# Minibinder mutations against bacterial guanylate kinase

A phenylalanine on a β-strand of bacterial guanylate kinase marked the middle of the site, flanked by a tyrosine and an isoleucine and ringed by charged residues. The binder was a 75-residue miniprotein that met this surface with two helices and a C-terminal loop. All structures and binding effects here were predicted from computer models, not measured.

Target sequence: MVIVVSGPGGVGKGTIAESLIDSMDKLWLSKSWTTRSIRGGEDPESYNFVSREEFEESIENGKFLEWTEFHGNLYGTPLPEAPDGYHILLEIDVQGAKAIVEQSIPALLVFVDAPSVDDQARRLRGRGDPEIEVERRIREGEREREIANELGAYFIINDDLERSTQEIRSLIESKST

Starting binder: QRLSEASPTERAEALRELRGLREQHRRAFERYRAARARGEDAEAEREELRRASFENVVATFRFIDEGLIDPRDLL

The two are predicted to dock like this:
Amino acid sequence: MVIVVSGPGGVGKGTIAESLIDSMDKLWLSKSWTTRSIRGGEDPESYNFVSREEFEESIENGKFLEWTEFHGNLYGTPLPEAPDGYHILLEIDVQGAKAIVEQSIPALLVFVDAPSVDDQARRLRGRGDPEIEVERRIREGEREREIANELGAYFIINDDLERSTQEIRSLIESKST
Amino acid sequence: QRLSEASPTERAEALRELRGLREQHRRAFERYRAARARGEDAEAEREELRRASFENVVATFRFIDEGLIDPRDLL
Repeated sequence: MVIVVSGPGGVGKGTIAESLIDSMDKLWLSKSWTTRSIRGGEDPESYNFVSREEFEESIENGKFLEWTEFHGNLYGTPLPEAPDGYHILLEIDVQGAKAIVEQSIPALLVFVDAPSVDDQARRLRGRGDPEIEVERRIREGEREREIANELGAYFIINDDLERSTQEIRSLIESKST
Repeated sequence: QRLSEASPTERAEALRELRGLREQHRRAFERYRAARARGEDAEAEREELRRASFENVVATFRFIDEGLIDPRDLL
């Protein structure tokens, strides 16, 4: 089964993805690819950071559902591939979730959100982002929530990592056949 | 061989039901956020949101599986 975890910046979706991998058998994690260099203080697990050459070769080999260029860097949502008998967990943004739906790939969509806008802002500020960027990401989060609702995603409020992980695990188990 | 498909009426009814479920979910989310903005723990509102999310997922999967909607119609 394909499971998609998305959510706005500052909500801990990467931490949830890692917790799910640690707590479930046969779950394969796949992340968005980027040619951007990792930034200071950035979670090294936020992307699969690759060279432009590797990214472009993977485009030619049909490895992406979608890809785009933003400020001179490439970003791509990988095809949902995993070893036989594995569920695949895609930790991707809401545009990647739209691509999954647009290509009629059966998937359980999960949207991770913060308990409040203030909590999201606090987490973003802890990374050292300028206030103008914090404001921008909060506005982006509002658009992302609306898209996630229209896609019929399951909303997880990440106020407690263990509770969030168990809630998603229970959801996956209830849809596994 | 040609396969039977859901009628235009059946597909329209499924989409209306999904829109209703999405609206219920949106309202549950807004109630949760309003309670948190008031400083409440909002546990009852979180549980309502959880139930609304689950109903959305179940109905969406069922209607796609039954051929009542195409996943691309969700957009």

At the start, binder helix 1 lay against target Arg145, Asn149 and Phe155, helix 2 ran past target Tyr154 and Leu171, and the loop reached target Val101 to Ser104. Each round mutated the parent sequence, meaning the best design up to then, and was compared with it. Mutations and unqualified residues belong to the binder.

## Round 1: S53I

S53I likely made a far poorer binder than the parent sequence. Ser53 in helix 2 had rested against target Tyr154 and hydrogen-bonded to the backbone of target Phe155, but the variant could not be placed reliably. Isoleucine lacks the hydroxyl and probably needed more room than the strand allowed. Serine stayed.

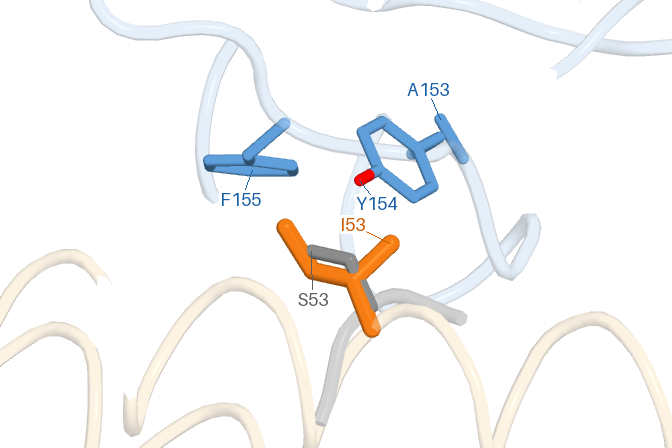
S53I (old side chain gray, new orange) near target Ala153, Tyr154 and Phe155 (blue), with the variant laid onto the earlier pose. Dashes in these pictures mark polar contacts in a single prediction; a bond that most other predictions lack is treated as absent in the text.

## Round 2: R26N/D70Q

Once R26N/D70Q was made, the predicted interaction strengthened. In helix 1, Arg26 had formed a salt bridge with target Glu146, whereas Asn26 hydrogen-bonded to target Asn149. Loop residue 70 only grazed target Ser104, before and after. His25 gained a hydrogen bond to the backbone of target Ala153, though Ser53 lost its own to the strand. A shorter residue 26 may have let the helix settle, but neither mutation was tested alone. Both were carried forward.

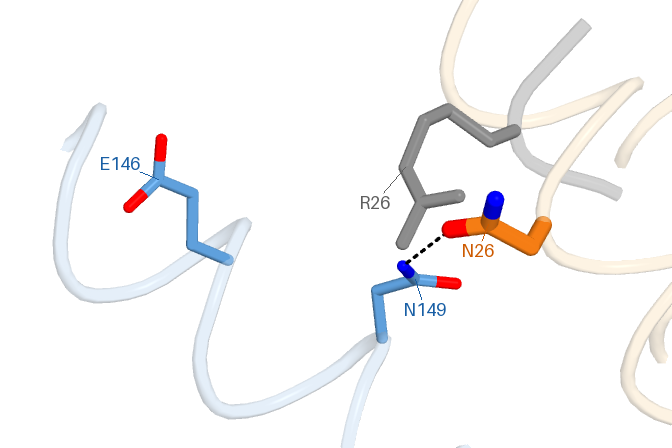
R26N with target Glu146 and Asn149.

## Round 3: R22E/R72A

R22E/R72A sent the predicted affinity sharply down. Arg22 in helix 1 had hydrogen-bonded to the backbone of target Glu150, and Arg72 in the loop had touched target Glu102 and bonded to target Ser104. The variant had no dependable binding mode. Glutamate cannot donate a hydrogen bond to a backbone carbonyl and alanine has little reach, so either could have contributed. Both were dropped.

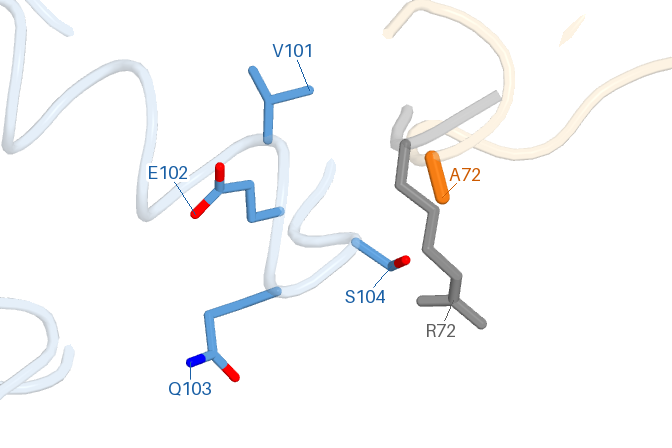
R72A with target Val101, Glu102, Gln103 and Ser104.

## Round 4: N26D/Y32E

The sequence containing N26D/Y32E was predicted to bind far more loosely. Asn26 had bonded to target Asn149, while Tyr32, further along helix 1, had bonded to target Asp113 and covered target Ile157. No convincing complex emerged. Two new acids near target Glu146 and Asp113 may have been repelled, and the aromatic ring was gone too. Neither was kept.

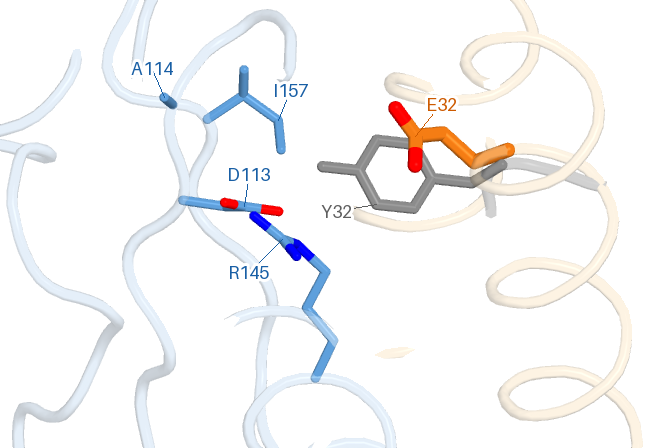
Y32E near target Asp113, Ala114, Arg145 and Ile157, with the variant laid onto the earlier pose.

## Round 5: F29R/R72S

Introducing F29R/R72S greatly lowered the computed affinity. Phe29 in helix 1 had lain against target Arg145, Asn149 and Phe155. The binder now adopted a different pose, with Arg29 against target Trp67 and Ser72 brushing target Asp84 in place of target Glu102 and Ser104. An arginine facing target Arg145 plausibly disfavored the original site, although the loop mutation may have shared the blame. The pair was discarded.

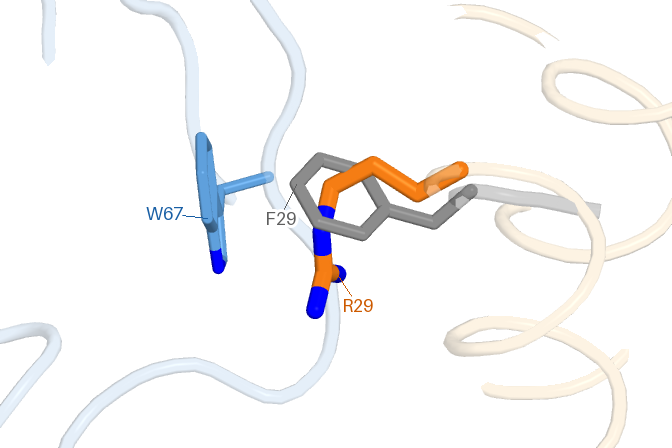
F29R with target Trp67, the old binder laid onto the new pose.

## Round 6: F29Y/R46I

With F29Y/R46I, the predicted affinity rose. Tyr29 kept the ring against target Arg145 and Phe155 and added a hydrogen bond to target Asp113. Ile46 in helix 2 touched target Ile157, as Arg46 had, but offered a nonpolar partner and removed a positive charge near target Arg163. Arg22 also gained contacts with target Asn149 and Glu150, while His25 lost its bond to target Ala153. Either mutation could have helped, and both entered the parent sequence.

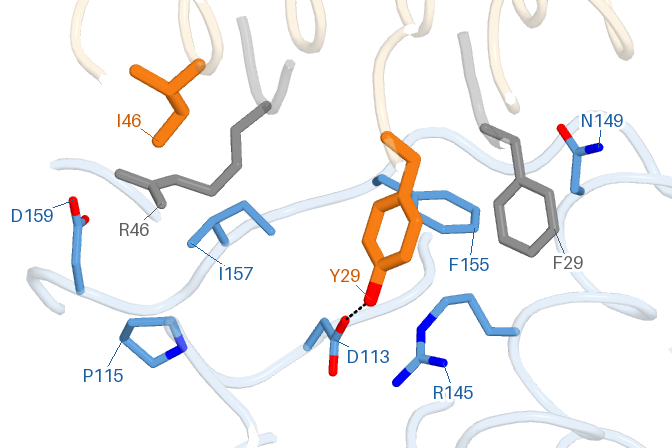
F29Y/R46I with target Asp113, Pro115, Arg145, Asn149, Phe155, Ile157 and Asp159.

## Round 7: F54I/N56L

F54I/N56L in helix 2 likely gave a much poorer binder. Ile54 retained the contact of Phe54 with target Leu171 and also reached target Tyr154. Leu56 pressed against target Gly152, which Asn56 had only skimmed. Helix 1 traded contacts, with His25 and Asn26 gaining some and Arg22 losing some with target Asn149 and Glu150. The contacts did not clearly explain so large a drop, and the parent sequence stood.

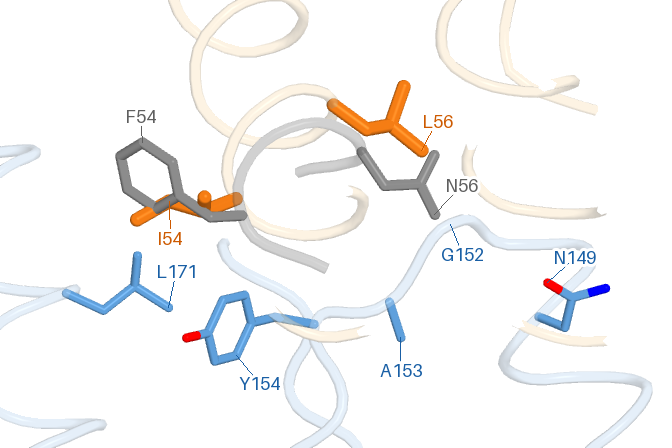
F54I/N56L with target Asn149, Gly152, Ala153, Tyr154 and Leu171.

## Round 8: N56F

Once N56F was made, the modelled interaction weakened. Like leucine before it, Phe56 leaned on target Gly152, and Arg22 again lost contacts with target Asn149 and Glu150. New hydrogen bonds from Asn26 to target Asn149 and Tyr32 to target Asp113 apparently did not compensate. Hydrophobic bulk here may have nudged the neighboring helix out of place. Asn56 stayed.

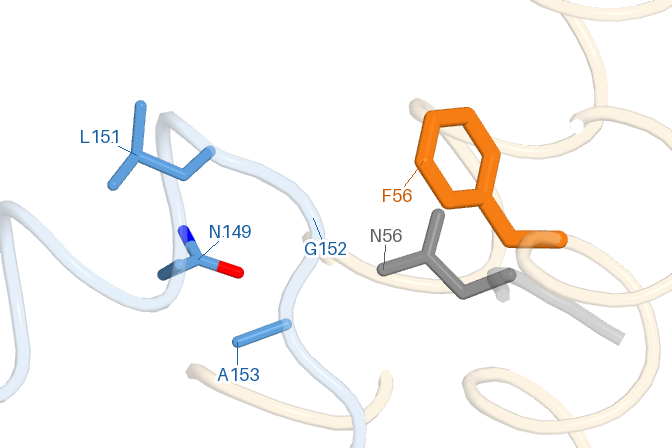
N56F with target Asn149, Leu151, Gly152 and Ala153.

## Round 9: R72P

R72P left the predicted affinity about steady. Arg72 had hydrogen-bonded to target Val101, Glu102 and Ser104, while Pro72 simply rested against the last two. Those exposed bonds may have been worth little, or proline may have offset their loss by stiffening the loop. With no clear gain, arginine was retained.

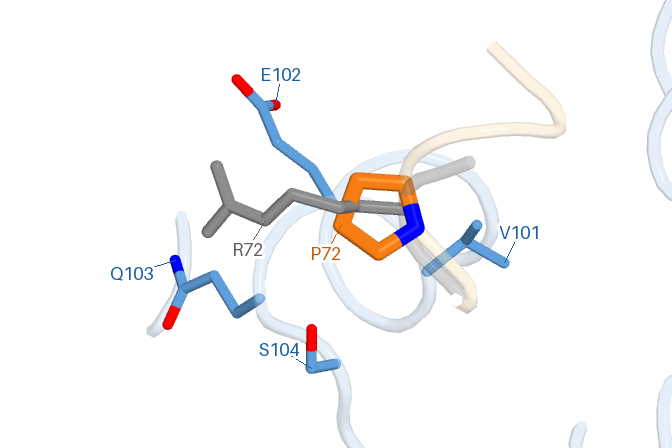
R72P with target Val101, Glu102, Gln103 and Ser104.

## Round 10: R22L

The sequence containing R22L was predicted to bind far more loosely. Arg22 had lain along target Asn149 and Glu150 and hydrogen-bonded to both, whereas Leu22 hardly reached them. His25 also lost its bond to target Asn149, Ser53 its regained bond to target Phe155, and Arg33 its salt bridge with target Asp113. These scattered losses suggested that Arg22 helped seat the whole binder, and it stayed.

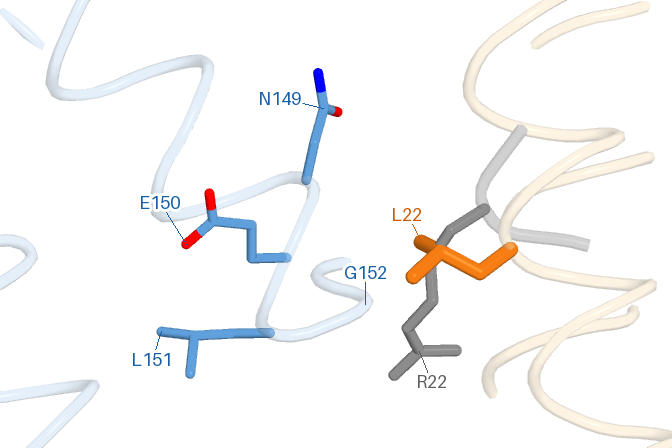
R22L with target Asn149, Glu150, Leu151 and Gly152.

## Round 11: S53M/L75W

Introducing S53M/L75W cut the computed affinity steeply. Ser53 had been bonded to the backbone of target Phe155, and the terminal Leu75 had nestled against target Val101 and Glu102. The variant found no credible placement. Methionine, like isoleucine, replaced a small hydroxyl side chain with a larger nonpolar one, though tryptophan may also have been too big. Both were dropped.

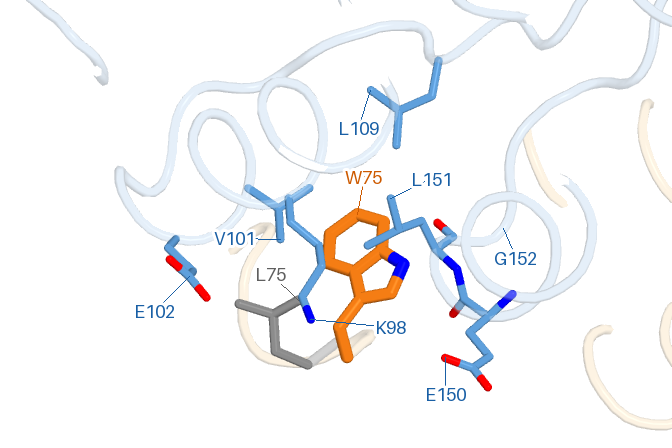
L75W with target Lys98, Val101, Glu102, Leu109, Glu150, Leu151 and Gly152.

## Round 12: L74Y/L75Y

With L74Y/L75Y, the predicted affinity fell a long way. Residue 74 remained marginal, its faint contacts narrowing to target Leu151. Tyr75 left target Val101 and Glu102 for target Leu151 as well. Tyr32 gained hydrogen bonds to target Asp113 and Ala114, but Arg22 lost contacts with target Asn149 and Glu150. Two rings probably fitted the loop's niche poorly, and the leucines stayed.

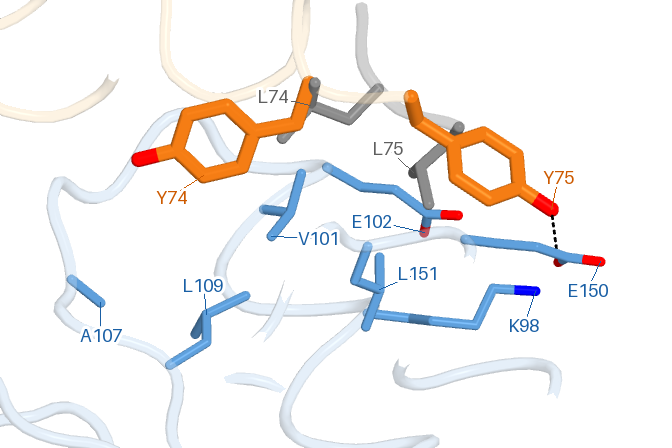
L74Y/L75Y with target Lys98, Val101, Glu102, Ala107, Leu109, Glu150 and Leu151.

## Round 13: V58E

V58E likely made a better binder than the parent sequence. Val58 in helix 2 had made no lasting target contact, while Glu58 formed a salt bridge with target Lys175. Neighboring Val57 gained contact with target Leu108, although Arg22 let go of target Asn149. The gain plausibly came from giving an idle edge position a charge complementary to the target. Glu58 was carried forward.

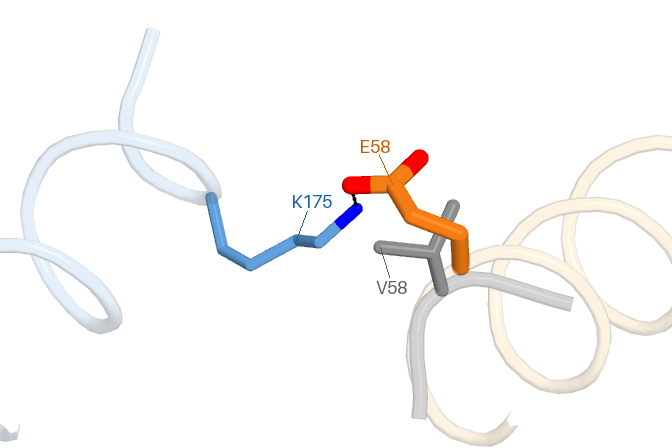
V58E with target Lys175.

## Round 14: S4A/N26Q

Once S4A/N26Q was made, the predicted interaction was undermined. Residue 4, in the N-terminal loop, had no steady contact in either form. Asn26 had by now been hydrogen-bonding to target Arg145, whereas Gln26 merely brushed target Asn149. The longer amide probably missed that bond, though an indirect effect of Ala4 could not be excluded. Neither was kept.

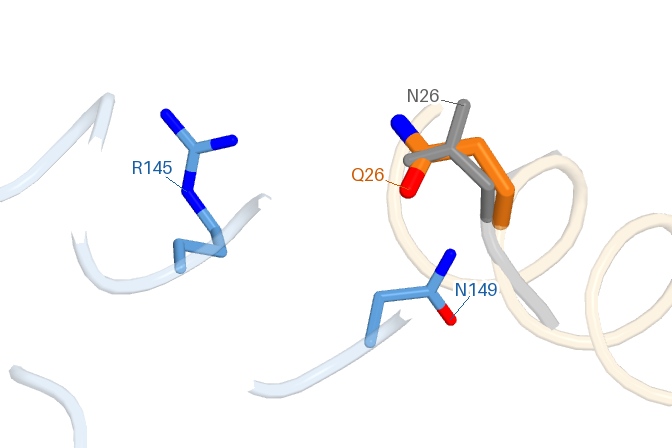
N26Q with target Arg145 and Asn149.

## Round 15: Q70E

After Q70E, the computed affinity held roughly steady. Glu70 hydrogen-bonded to target Ser104, which Gln70 had only grazed, and Leu49 picked up contact with target Phe155. A bond at this exposed rim may have done little more than replace one to water. Gln70 remained.

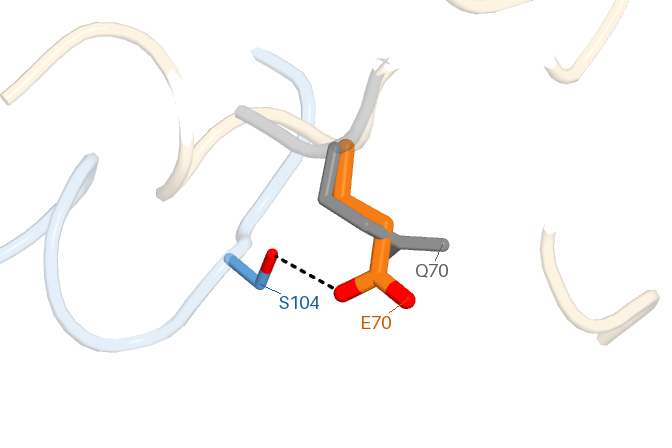
Q70E with target Ser104.

## Round 16: Y29N/L75I

The sequence containing Y29N/L75I was predicted to bind more loosely. Asn29 still touched target Phe155 but lost the tyrosine's bond to target Asp113 and its contact with target Arg145, to which Asn26 also stopped bonding. Ile75 kept target Val101 and Glu102 but missed target Lys98. Both mutations thinned the interface, so their shares were unclear. Both were discarded.

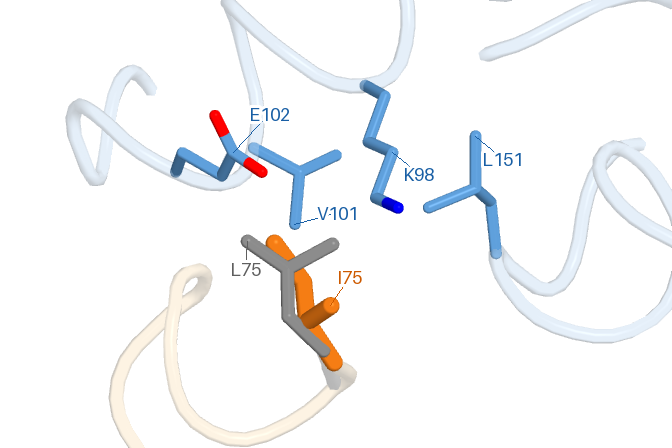
L75I with target Lys98, Val101, Glu102 and Leu151.

## Round 17: N26R/Y29E

Introducing N26R/Y29E lowered the modelled affinity. Arg26 gave up the bond to target Arg145 and scarcely met target Asn149. Glu29 still touched target Phe155 but put a negative charge beside target Asp113, likely turning a hydrogen bond into repulsion. Arg33 moved against target Arg145, and Val57 lost target Leu108. The parent sequence was unchanged.

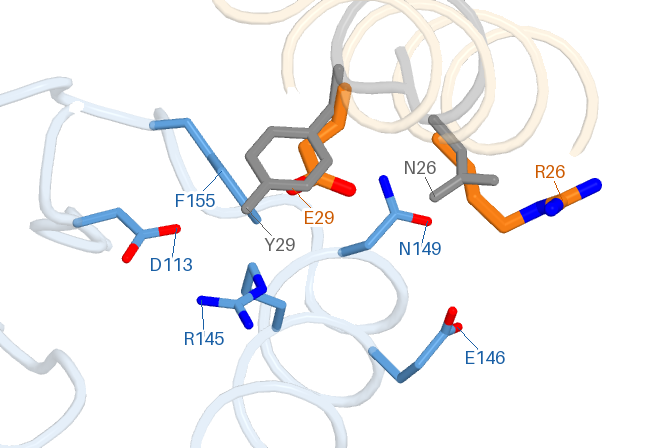
N26R/Y29E with target Asp113, Arg145, Glu146, Asn149 and Phe155.

## Round 18: R22K/R36F

With R22K/R36F, the predicted affinity fell sharply. Lys22 kept the bond to the backbone of target Glu150 but lost the one to target Leu151, which arginine's broader guanidinium group had also reached. Phe36 in helix 1 extended the contact of Arg36 with target Pro115 to target Ser116 and Val117. Phe54 gained target Tyr154 and Val57 lost target Leu108. These modest shifts did not fully explain the drop, and neither mutation was kept.

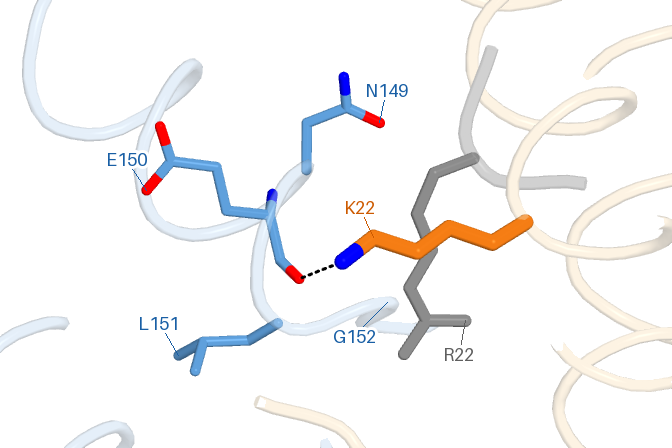
R22K with target Asn149, Glu150, Leu151 and Gly152.

## The final design

The best design came from round 13 and carried R26N/F29Y/R46I/V58E/D70Q. It was predicted to bind far better than the start, with a confidently modelled interface.

Final binder: QRLSEASPTERAEALRELRGLREQHNRAYERYRAARARGEDAEAEIEELRRASFENVEATFRFIDEGLIQPRDLL

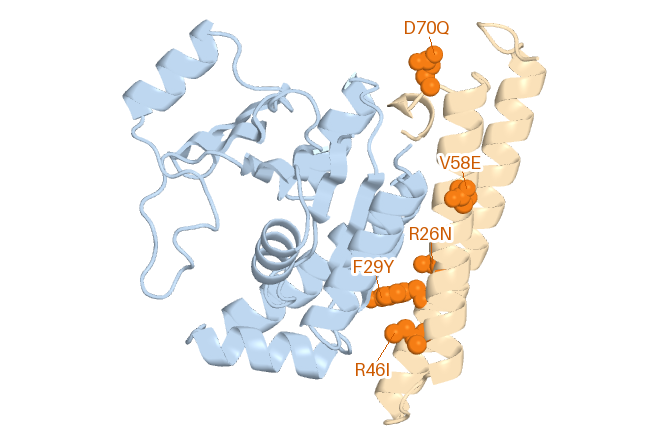
The final complex, with the target pale blue, the binder pale orange and side chains that differ from the start as orange spheres.

## What the target wants

Along helix 1, the predictions favored Arg22 bonding to the backbone of target Glu150 and Leu151, a short neutral amide at 26, and Tyr29 covering target Arg145 and Phe155 while bonding to target Asp113. His25 and Tyr32 completed that face. Along helix 2, they favored a small hydroxyl at 53 against the target strand and an acid at 58 facing target Lys175. Nonpolar residues at 46, 49, 54, 57 and 61 covered target Ile157, Leu171, Tyr154 and Leu108. In the loop, leucine suited 75, while 70 tolerated glutamate and 72 proline.

The predictions disfavored replacing Arg22, adding hydrophobic bulk at 53 or 56, losing the ring at 29, placing acids near target Asp113, and putting aromatics at the C-terminus. Several of these lessons rested on paired mutations and were less certain than those from single ones.